Q: The starting design is a 65-residue minibinder against a sigma24-like specialized sigma subunit of DNA-directed RNA polymerase from Actinomycetes.

Target: MRDEAGFTDFVHDRSTALLRTAVLLVGGDRGHAEDLLQGVLERMYVRWARIEGPPEAYARRALAHAAVNRWRSRRRRPPEQPLRDPDPGGAAPGDGAATVDLRDALVRALLTLPPRQRAVLVLRYLDDLPEDEVARALGCSVGTVKSQASRGLSRLRDRSAHLEISTGGTR

Starting design: MKEKIFEEKAKEIEKLPPEERKEALKVFEEIHGPDEAFLLRLLVRDKGKELYEILKEIYEKEKKQ

Predicted complex (target, then binder):
């Protein structure tokens, strides 16, 4: 039995993680990401009793599909606001600061990727969606999903290598 | 939470069966917040580890500032 309490529990448990996916998919604009997630959750609410399989996987596929439609509708215009530090204080409470800084740095590095490469890495490795579902959501082949993932990882490795050279050279 | 303790937690969770792993990640998220759970999910998956290590190297080099 799928009821309103079950949907409320799902939203309470998963909405923050889903919002992070949405932010990465739209290129960092929190307002667009919140709109994207709200639309997905509203559609899930209407269909709650009829959703087959795990609702979190359904939500992540719906986010991916909605992000692609949003990009296509905006004529592939990238978000104009890069991710700004949403934590204006800079320092996290207590000793959690190192982990928050690491998370922020990971997000910033992912945002440097071309949008399709970023989406593939996010959906495949952060959200653990199967390759065929990512391909369907992004409107490309599984081969394209694999090649975009490989290119994204390679681009990040190149960035890391250049930081090491620059660090050693400039101090 | 220190990175060393965090990585040790990831190894412990990775050894669990997949269904127990999902529950352990949910409990961890409730205690430590979604930001640390986000990182932990990368570490407990084979392909996620590669991504995590690359991103962590970038973080450590940038932190040098």
């Amino acid at each position: 039995m799928r009821d309103e309490a079950g949907f409320t529990d799902f939203v309470h448990d998963r909405s923050t993680a889903l919002l992070r996916t949405a932010v990465l998919l739209v290129g960092g604009d929190r307002g667009h990401a919140e709109d994207l997630l709200q639309g997905v959750l509203e559609r899930m609410y209407v269909r709650w009793a009829r959703i087959e399989g795990p609702p979190e996987a359904y939500a992540r596929r719906a986010l991916a599909h909605a992000a692609v439609n949003r990009w296509r509708s905006r004529r592939r215009r990238p978000p104009e606001q890069p991710l700004r530090d949403p934590d204006p204080g800079g320092a996290a409470p207590g000793d959690g600061a190192a982990t928050v800084d690491l998370r922020d740095a990971l997000v910033r590095a992912l945002l440097t990727l071309p949008p399709r490469q970023r989406a593939v890495l996010v959906l495949r490795y952060l959200d653990d969606l199967p390759e065929d579902e990512v391909a369907r959501a992004l409107g490309c082949s599984v081969g394209t999903v694999k090649s975009q993932a490989s290119r994204g990882l390679s681009r990040l490795r190149d960035r890391s290598a250049h930081l090491e050279i620059s660090t050693g050279g400039t101090r | 939470m220190k990175e060393k303790i965090f990585e040790e937690k990831a190894k412990e969770i990775e050894k669990l069966p997949p269904e127990e792993r999902k529950e352990a990640l949910k409990v961890f998220e409730e205690i430590h917040g979604p930001d640390e759970a986000f990182l932990l999910r990368l570490l407990v998956r084979d392909k996620g580890k590669e991504l995590y290590e690359i991103l962590k190297e970038i973080y450590e080099k940038e932190k040098k500032q």

How does the binder sit?

A: Mainly on its third and fourth helices. Helix 3 lays F38 and L39 against the target's L106 and nearby residues, while its D35 pairs with target R20 and R103. Helix 4 runs along target Y125 and the stretch from L153 to E164. All structures and binding changes here are computed, and none is confirmed by measurement.

Q: Binder K26, in helix 2, has no steady contact with the target. Is K26R worth including to improve affinity?

A: It is optional; predicted binding is about the same. Arginine finds no lasting partner either, which probably explains the indifference. The starting sequence remains the working design.

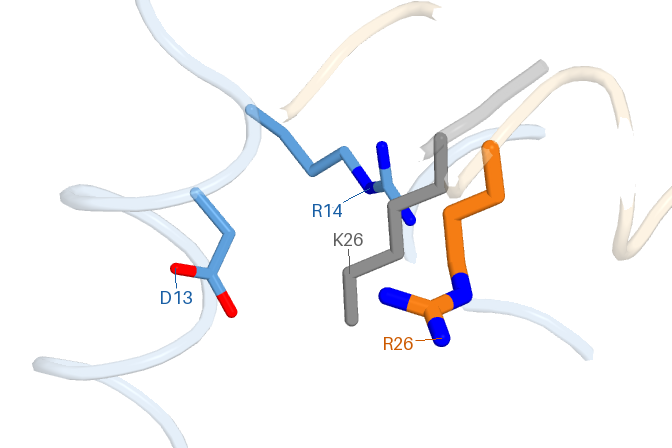
K26R near target D13 and R14, with the old side chain gray, the new one orange and target residues blue. Throughout, dashed lines are the polar contacts of just the one model drawn; only those that persist from model to model count as bonds in the text.

Q: Binder V44, in helix 3, also lacks a steady contact. Does V44Y bind more tightly than the working design?

A: No, less tightly, by prediction, so valine stays. The variant cannot be placed reliably on the target, and contacts do not explain the loss.

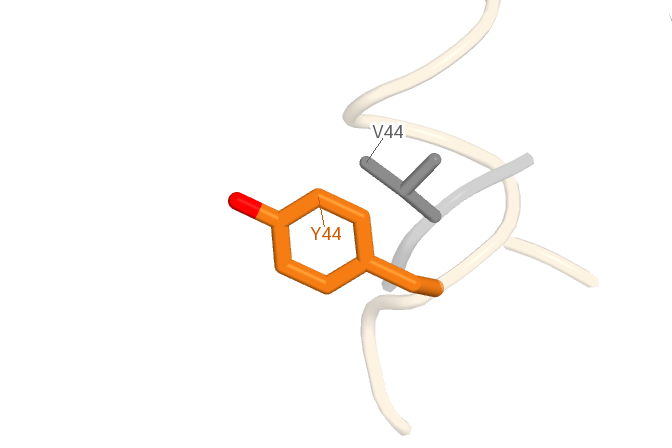
V44Y, with no target residue close enough to draw.

Q: In binder helix 4, E50 forms a salt bridge with target R157, and E62 rests against target L163. Do E50D and E62N together make the binder stickier?

A: No, it is predicted to be less sticky, and both are dropped. The pose is uncertain. The shorter side chains may fall short of their partners, but either mutation could be responsible.

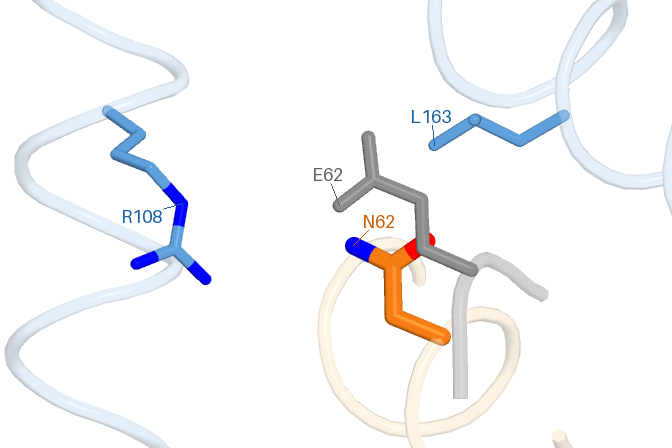
E62N beside target R108 and L163.

Q: Binder I58 nestles among target A109, L156, R159, S160 and L163. Does I58F weaken or strengthen the grip?

A: It weakens the predicted grip, so isoleucine stays. No dependable pose emerges; a rigid aromatic ring may fit poorly in such an enclosed spot.

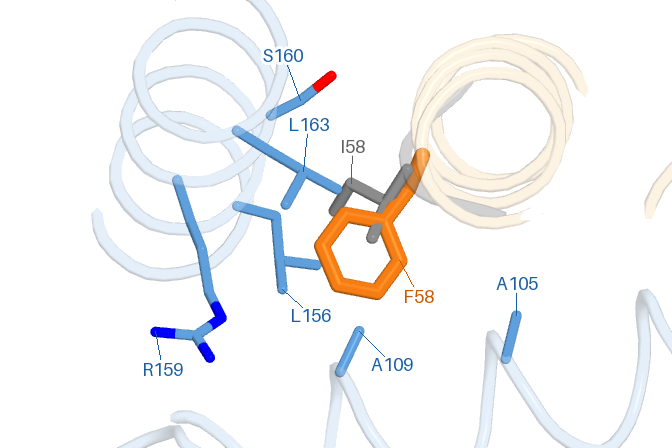
I58F among target A109, L156, R159, S160 and L163.

Q: The binder's loop residue R45 forms a salt bridge with target D128, and its K47 leans on target Y125. Would R45K with K47P be a stronger or weaker candidate?

A: Weaker, the prediction suggests, and neither is kept. Without a trustworthy pose the cause is a guess: lysine may pair less well with the aspartate, or proline may distort the start of helix 4.

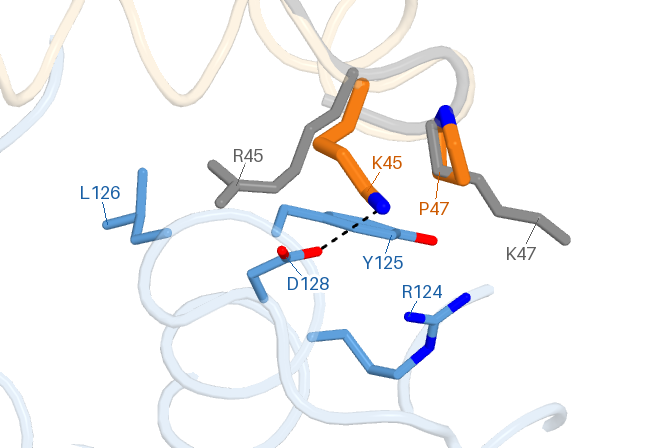
R45K and K47P near target R124, Y125, L126 and D128.

Q: Binder P34, early in helix 3, touches target T16. Should P34E go forward?

A: Yes; it is predicted to boost binding and enters the working design. Glutamate keeps the contact with target T16 and adds A17. Its negative charge probably suits a surface carrying target R14 and R20.

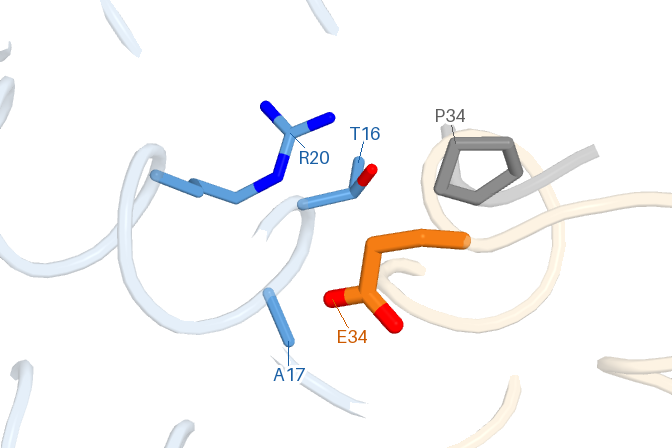
P34E beside target T16, A17 and R20.

Q: Binder I54, in helix 4, lies against target L153, L156 and R157. Does I54Y bind more tightly?

A: No, far less tightly in the prediction, and it is discarded. There is no reliable pose, but tyrosine's bulk and polar tip may be too much for this leucine-lined patch.

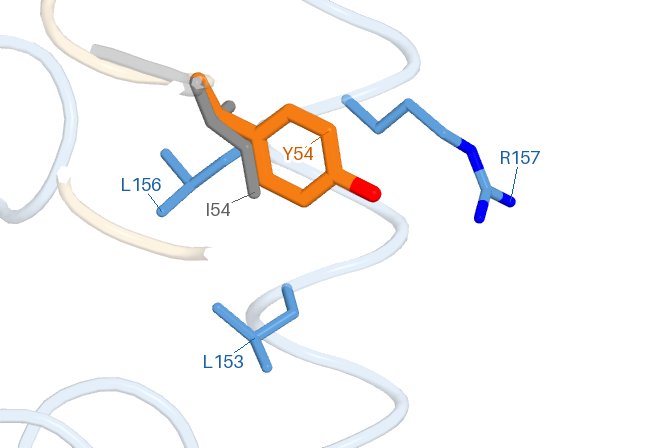
I54Y against target L153, L156 and R157.

Q: A turn further along, binder E57 hydrogen-bonds to target S160. Does E57W make the binder stickier?

A: No, it is computed to be much less sticky, so glutamate stays. The placement is unresolved. Tryptophan plausibly sacrifices the hydrogen bond and crowds the target helix.

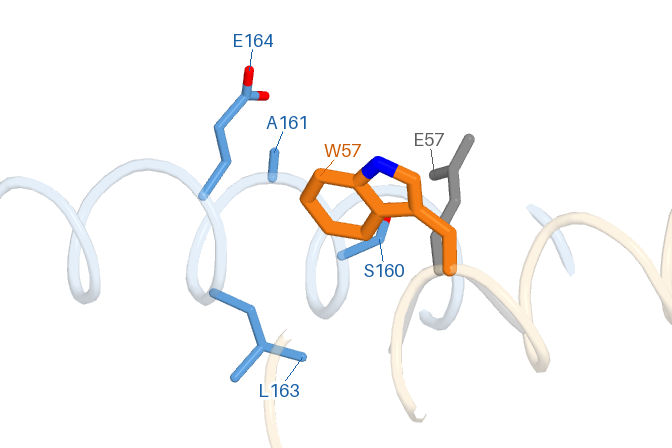
E57W near target S160, A161, L163 and E164.

Q: The binder's new E34 touches target T16 and A17. Does reversing its charge with E34R weaken or strengthen the grip?

A: It weakens the modelled grip, and glutamate remains. Arginine hydrogen-bonds to the backbone of target H12 and D13, but sits close to target R14, while binder I54 loses target L153. Repulsion between the arginines likely outweighs the new bonds, consistent with this position favoring an acid.

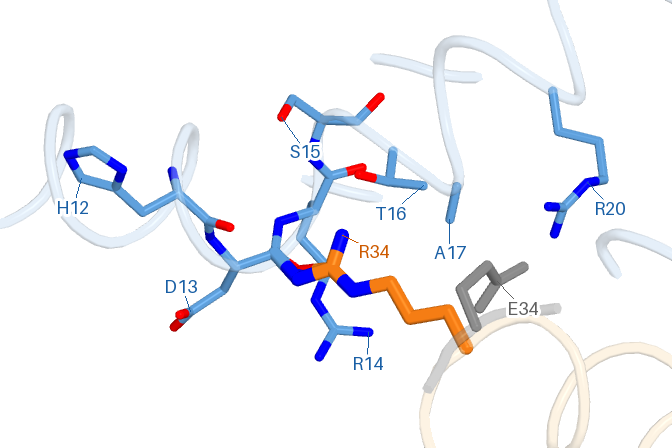
E34R near target H12, D13, R14, T16, A17 and R20.

Q: Binder R45 bonds to target D128 and the Y125 backbone. Binder L55 touches target L106 and L156, and binder K61 bonds to target S160 and E164. Would R45A, L55M and K61I together make a stronger or weaker candidate?

A: Weaker, by prediction, so none is adopted. Methionine adds a contact with target A109, but alanine only grazes Y125, and isoleucine rests on L163 and E164 without lysine's bonds. Binder I58 and E62 also lose contacts. The missing salt bridges and hydrogen bonds are a likely cost, though the three effects cannot be separated.

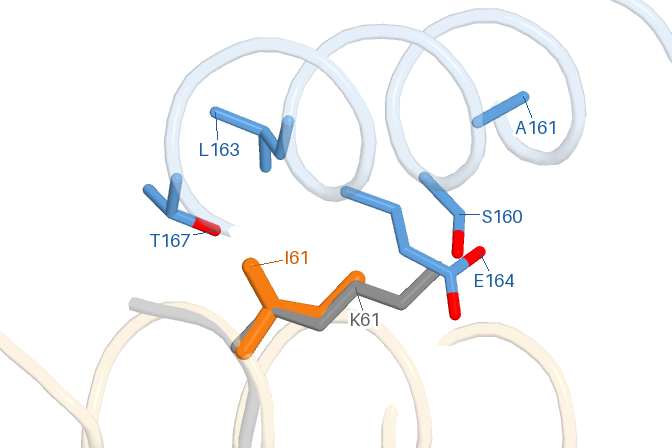
K61I beside target S160, L163 and E164.

Q: Binder F38 sits against target R20, R103, L106 and L126, while binder G48, in helix 4, has no steady partner. Should F38M and G48S be taken up?

A: Yes; the pair is expected to improve binding, and both join the working design. Methionine keeps those contacts except R103, serine reaches target Y125, and binder E36 gains contact with target T99. A flexible hydrophobic chain may settle better, or serine may fill a small gap; neither earns the credit alone.

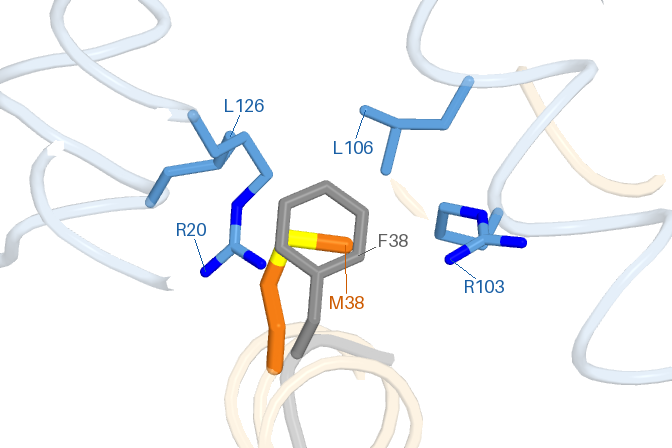
F38M among target R20, R103, L106 and L126.

Q: Binder E36 now hydrogen-bonds to target T99, and binder E62 pairs with target R108 and R159 while touching L163. Do E36Q and E62L make the binder stickier?

A: No, less sticky in the model, so both glutamates stay. The replacements still touch target T99 and L163, but the hydrogen bond and salt bridges vanish, as does the bond from binder M1's backbone to T99. Packing alone apparently cannot replace those polar links.

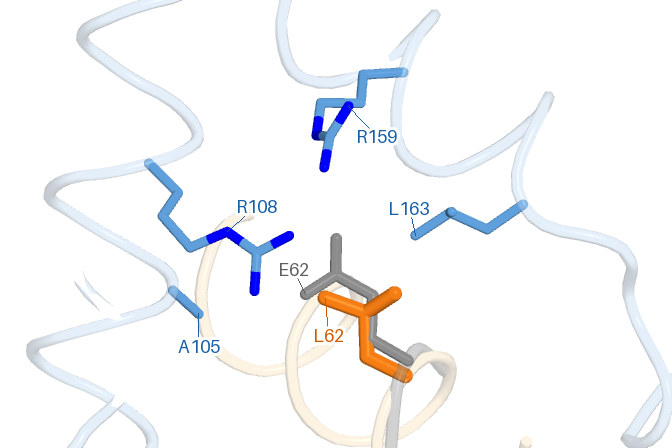
E62L near target A105, R108, R159 and L163.

Q: Binder D35 bridges target R20 and R103, and binder S48 touches target Y125. Does D35W with S48W bind more tightly?

A: No, the prediction is far less tightly, and both are set aside. No credible pose is available. Removing an acid from between two arginines is probably costly, and either large ring could clash.

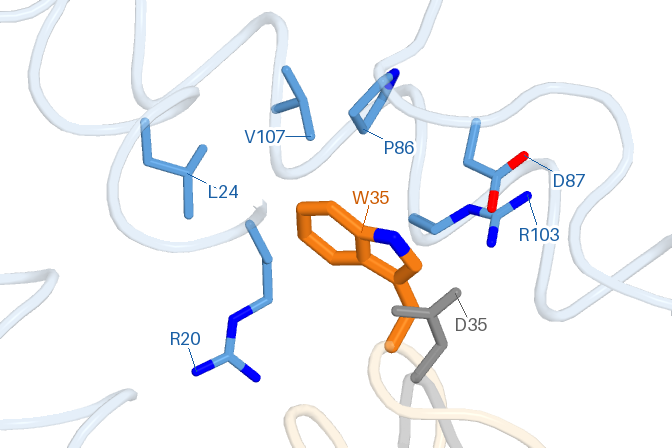
D35W near target R20, L24, R103 and V107.

Q: In binder helix 1, E3 only brushes target A98, and F6 touches target T99, to which binder E36 hydrogen-bonds. Do E3I, F6L and E36N weaken or strengthen the grip?

A: They strengthen the predicted grip, and all three are carried forward. Isoleucine settles against target A98, T99 and L102, leucine still touches T99, and asparagine preserves the hydrogen bond. Binder M1 gains packing against T99, while binder Y59 loses target A105. The added hydrophobic contact is a plausible reason, though this round does not isolate it.

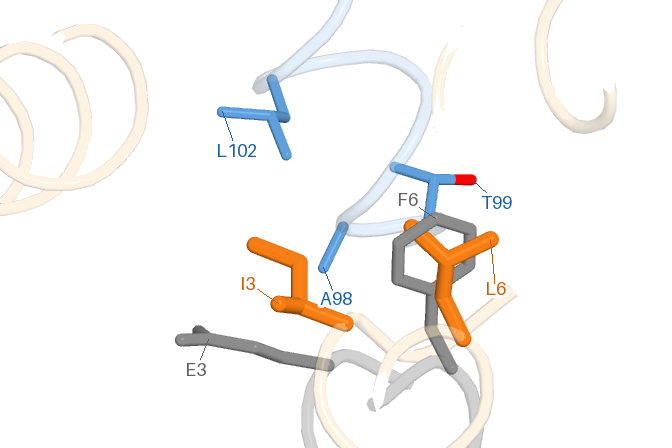
E3I and F6L beside target A98, T99 and L102.

Q: Binder L42 lies against target Y125 and L126, and binder Y52 against target L102. Would L42R with Y52Q be a stronger or weaker candidate?

A: Much weaker, as computed, so the working design stands. The pose is doubtful, but both mutations put polar groups against hydrophobic partners, which probably spoils the packing.

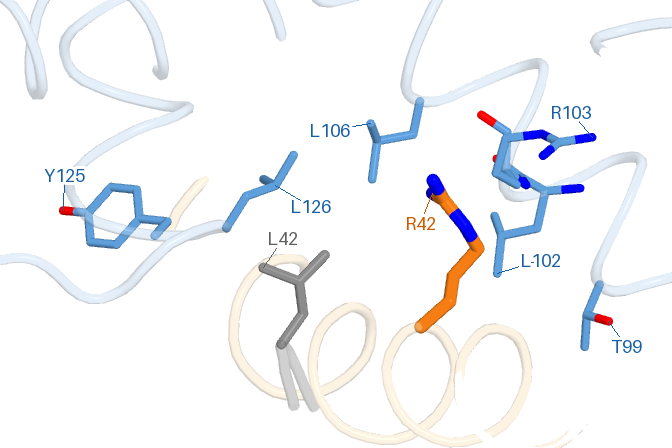
L42R laid onto the earlier design's pose, near target L102, L106, Y125 and L126.

Q: Binder E50 pairs with target R157, binder L51 touches target Y125 and L153, and binder Y59 touches target D101 and L102. Should E50Q, L51Y and Y59F go in?

A: No; together they are predicted to undermine binding. Tyrosine adds target L121 and L156, phenylalanine adds A97 and A105, and glutamine touches L153 but trades the R157 salt bridge for a hydrogen bond. Lost charge pairing or crowding may outweigh the extra contacts.

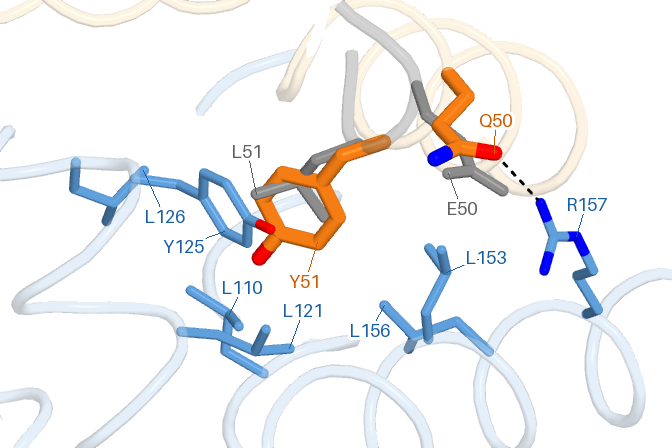
L51Y and E50Q among target L121, Y125, L153, L156 and R157.

Q: Binder S48 and Y52 meet target Y125 and L102, respectively. Does S48M with Y52V bind more tightly?

A: No, far less tightly by prediction, and neither is retained. With no dependable structure, one can only infer that methionine may be too long for its spot, or valine too short to cover the leucine.

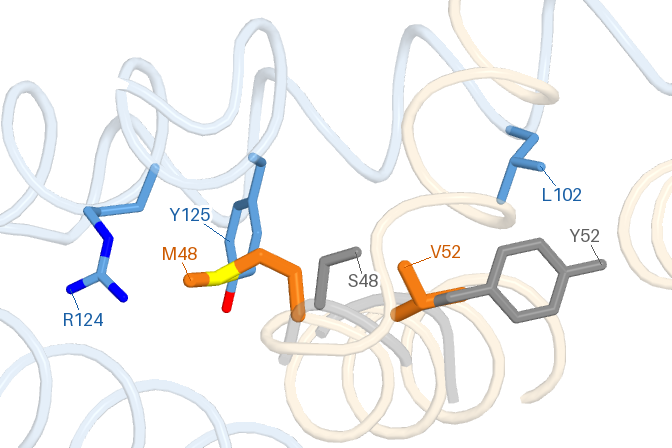
S48M and Y52V near target L102, R124 and Y125.

Q: Binder L42 covers target Y125 and L126, and binder E50 pairs with target R157. Does L42R make the binder stickier when combined with E50D?

A: No, it is predicted to be far less sticky, and the pair is dropped. The pose is again uncertain. Both variants carrying L42R fare very poorly, suggesting that charge is unwelcome there, although E50D also appears in an earlier losing pair.

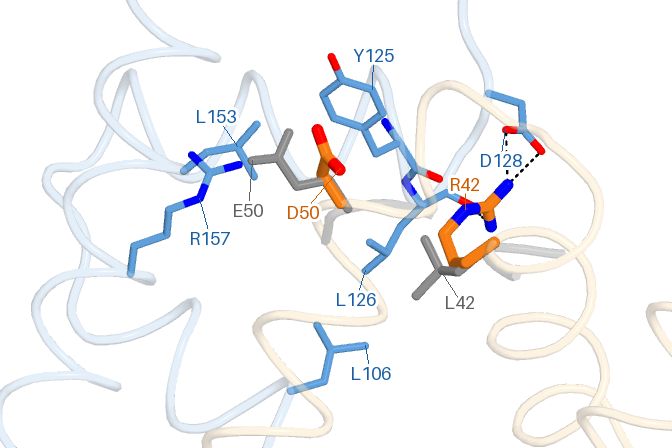
L42R and E50D near target Y125, L126, D128 and R157.

Q: Binder S48 rests on target Y125, and the binder's terminal Q65 on target T167. Do S48K and Q65P weaken or strengthen the grip?

A: They weaken the computed grip and are left out. Neither new residue holds a steady contact. Binder D46 and E50 pick up target Y125 and L153, and binder K47 is no longer near the like-charged target R124, but this apparently does not compensate.

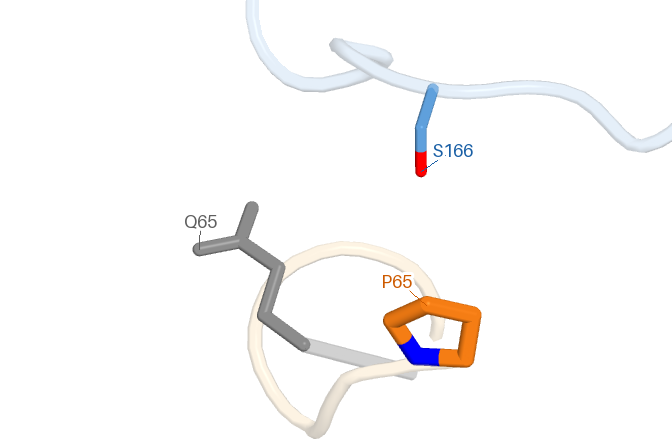
Q65P near target S166, with the old binder laid onto the new pose.

Q: Which design comes out best overall?

A: The one carrying E3I, F6L, P34E, E36N, F38M and G48S. It is predicted to bind far better than the start, with a confidently modelled interface in which binder E34 also forms a salt bridge with target R20.

Final design: MKIKILEEKAKEIEKLPPEERKEALKVFEEIHGEDNAMLLRLLVRDKSKELYEILKEIYEKEKKQ

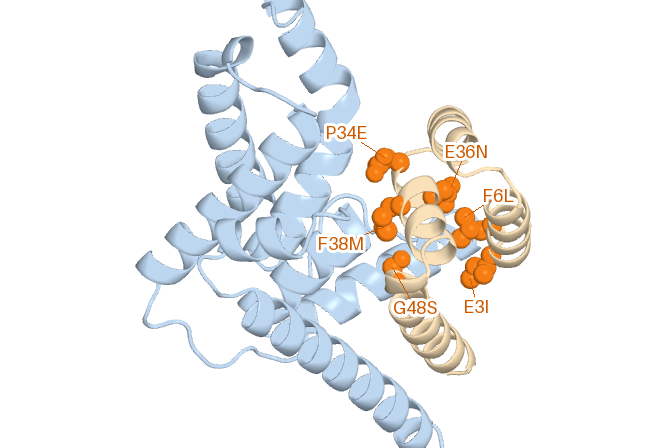
The whole final complex, with the target pale blue, the binder pale orange and side chains that differ from the start as orange spheres.

Q: What does this target want from a binder?

A: The predictions favor a closely fitted hydrophobic center. Binder M38, L39, L42, L51, Y52, I54, L55 and I58 cover target L102, L106, Y125, L126, L153, L156 and L163. Binder I3 and L6 extend that surface around target T99, where binder N36 supplies a hydrogen bond.

Around the center they favor complementary charges: acids at binder 34 and 35 for target R20 and R103, and glutamates at binder 50 and 62 for target R157, R108 and R159. Binder R45 and K61 answer target D128 and E164, binder E57 bonds to target S160, and a small serine at binder 48 suits target Y125.

They disfavor aromatic replacements at binder 54, 57 and 58, tyrosine at 44 and arginine at 34. Less certainly, because those mutations come in combinations, they also argue against charge at 42, large side chains at 48, losing the ring at 52, and trading salt bridges for extra packing.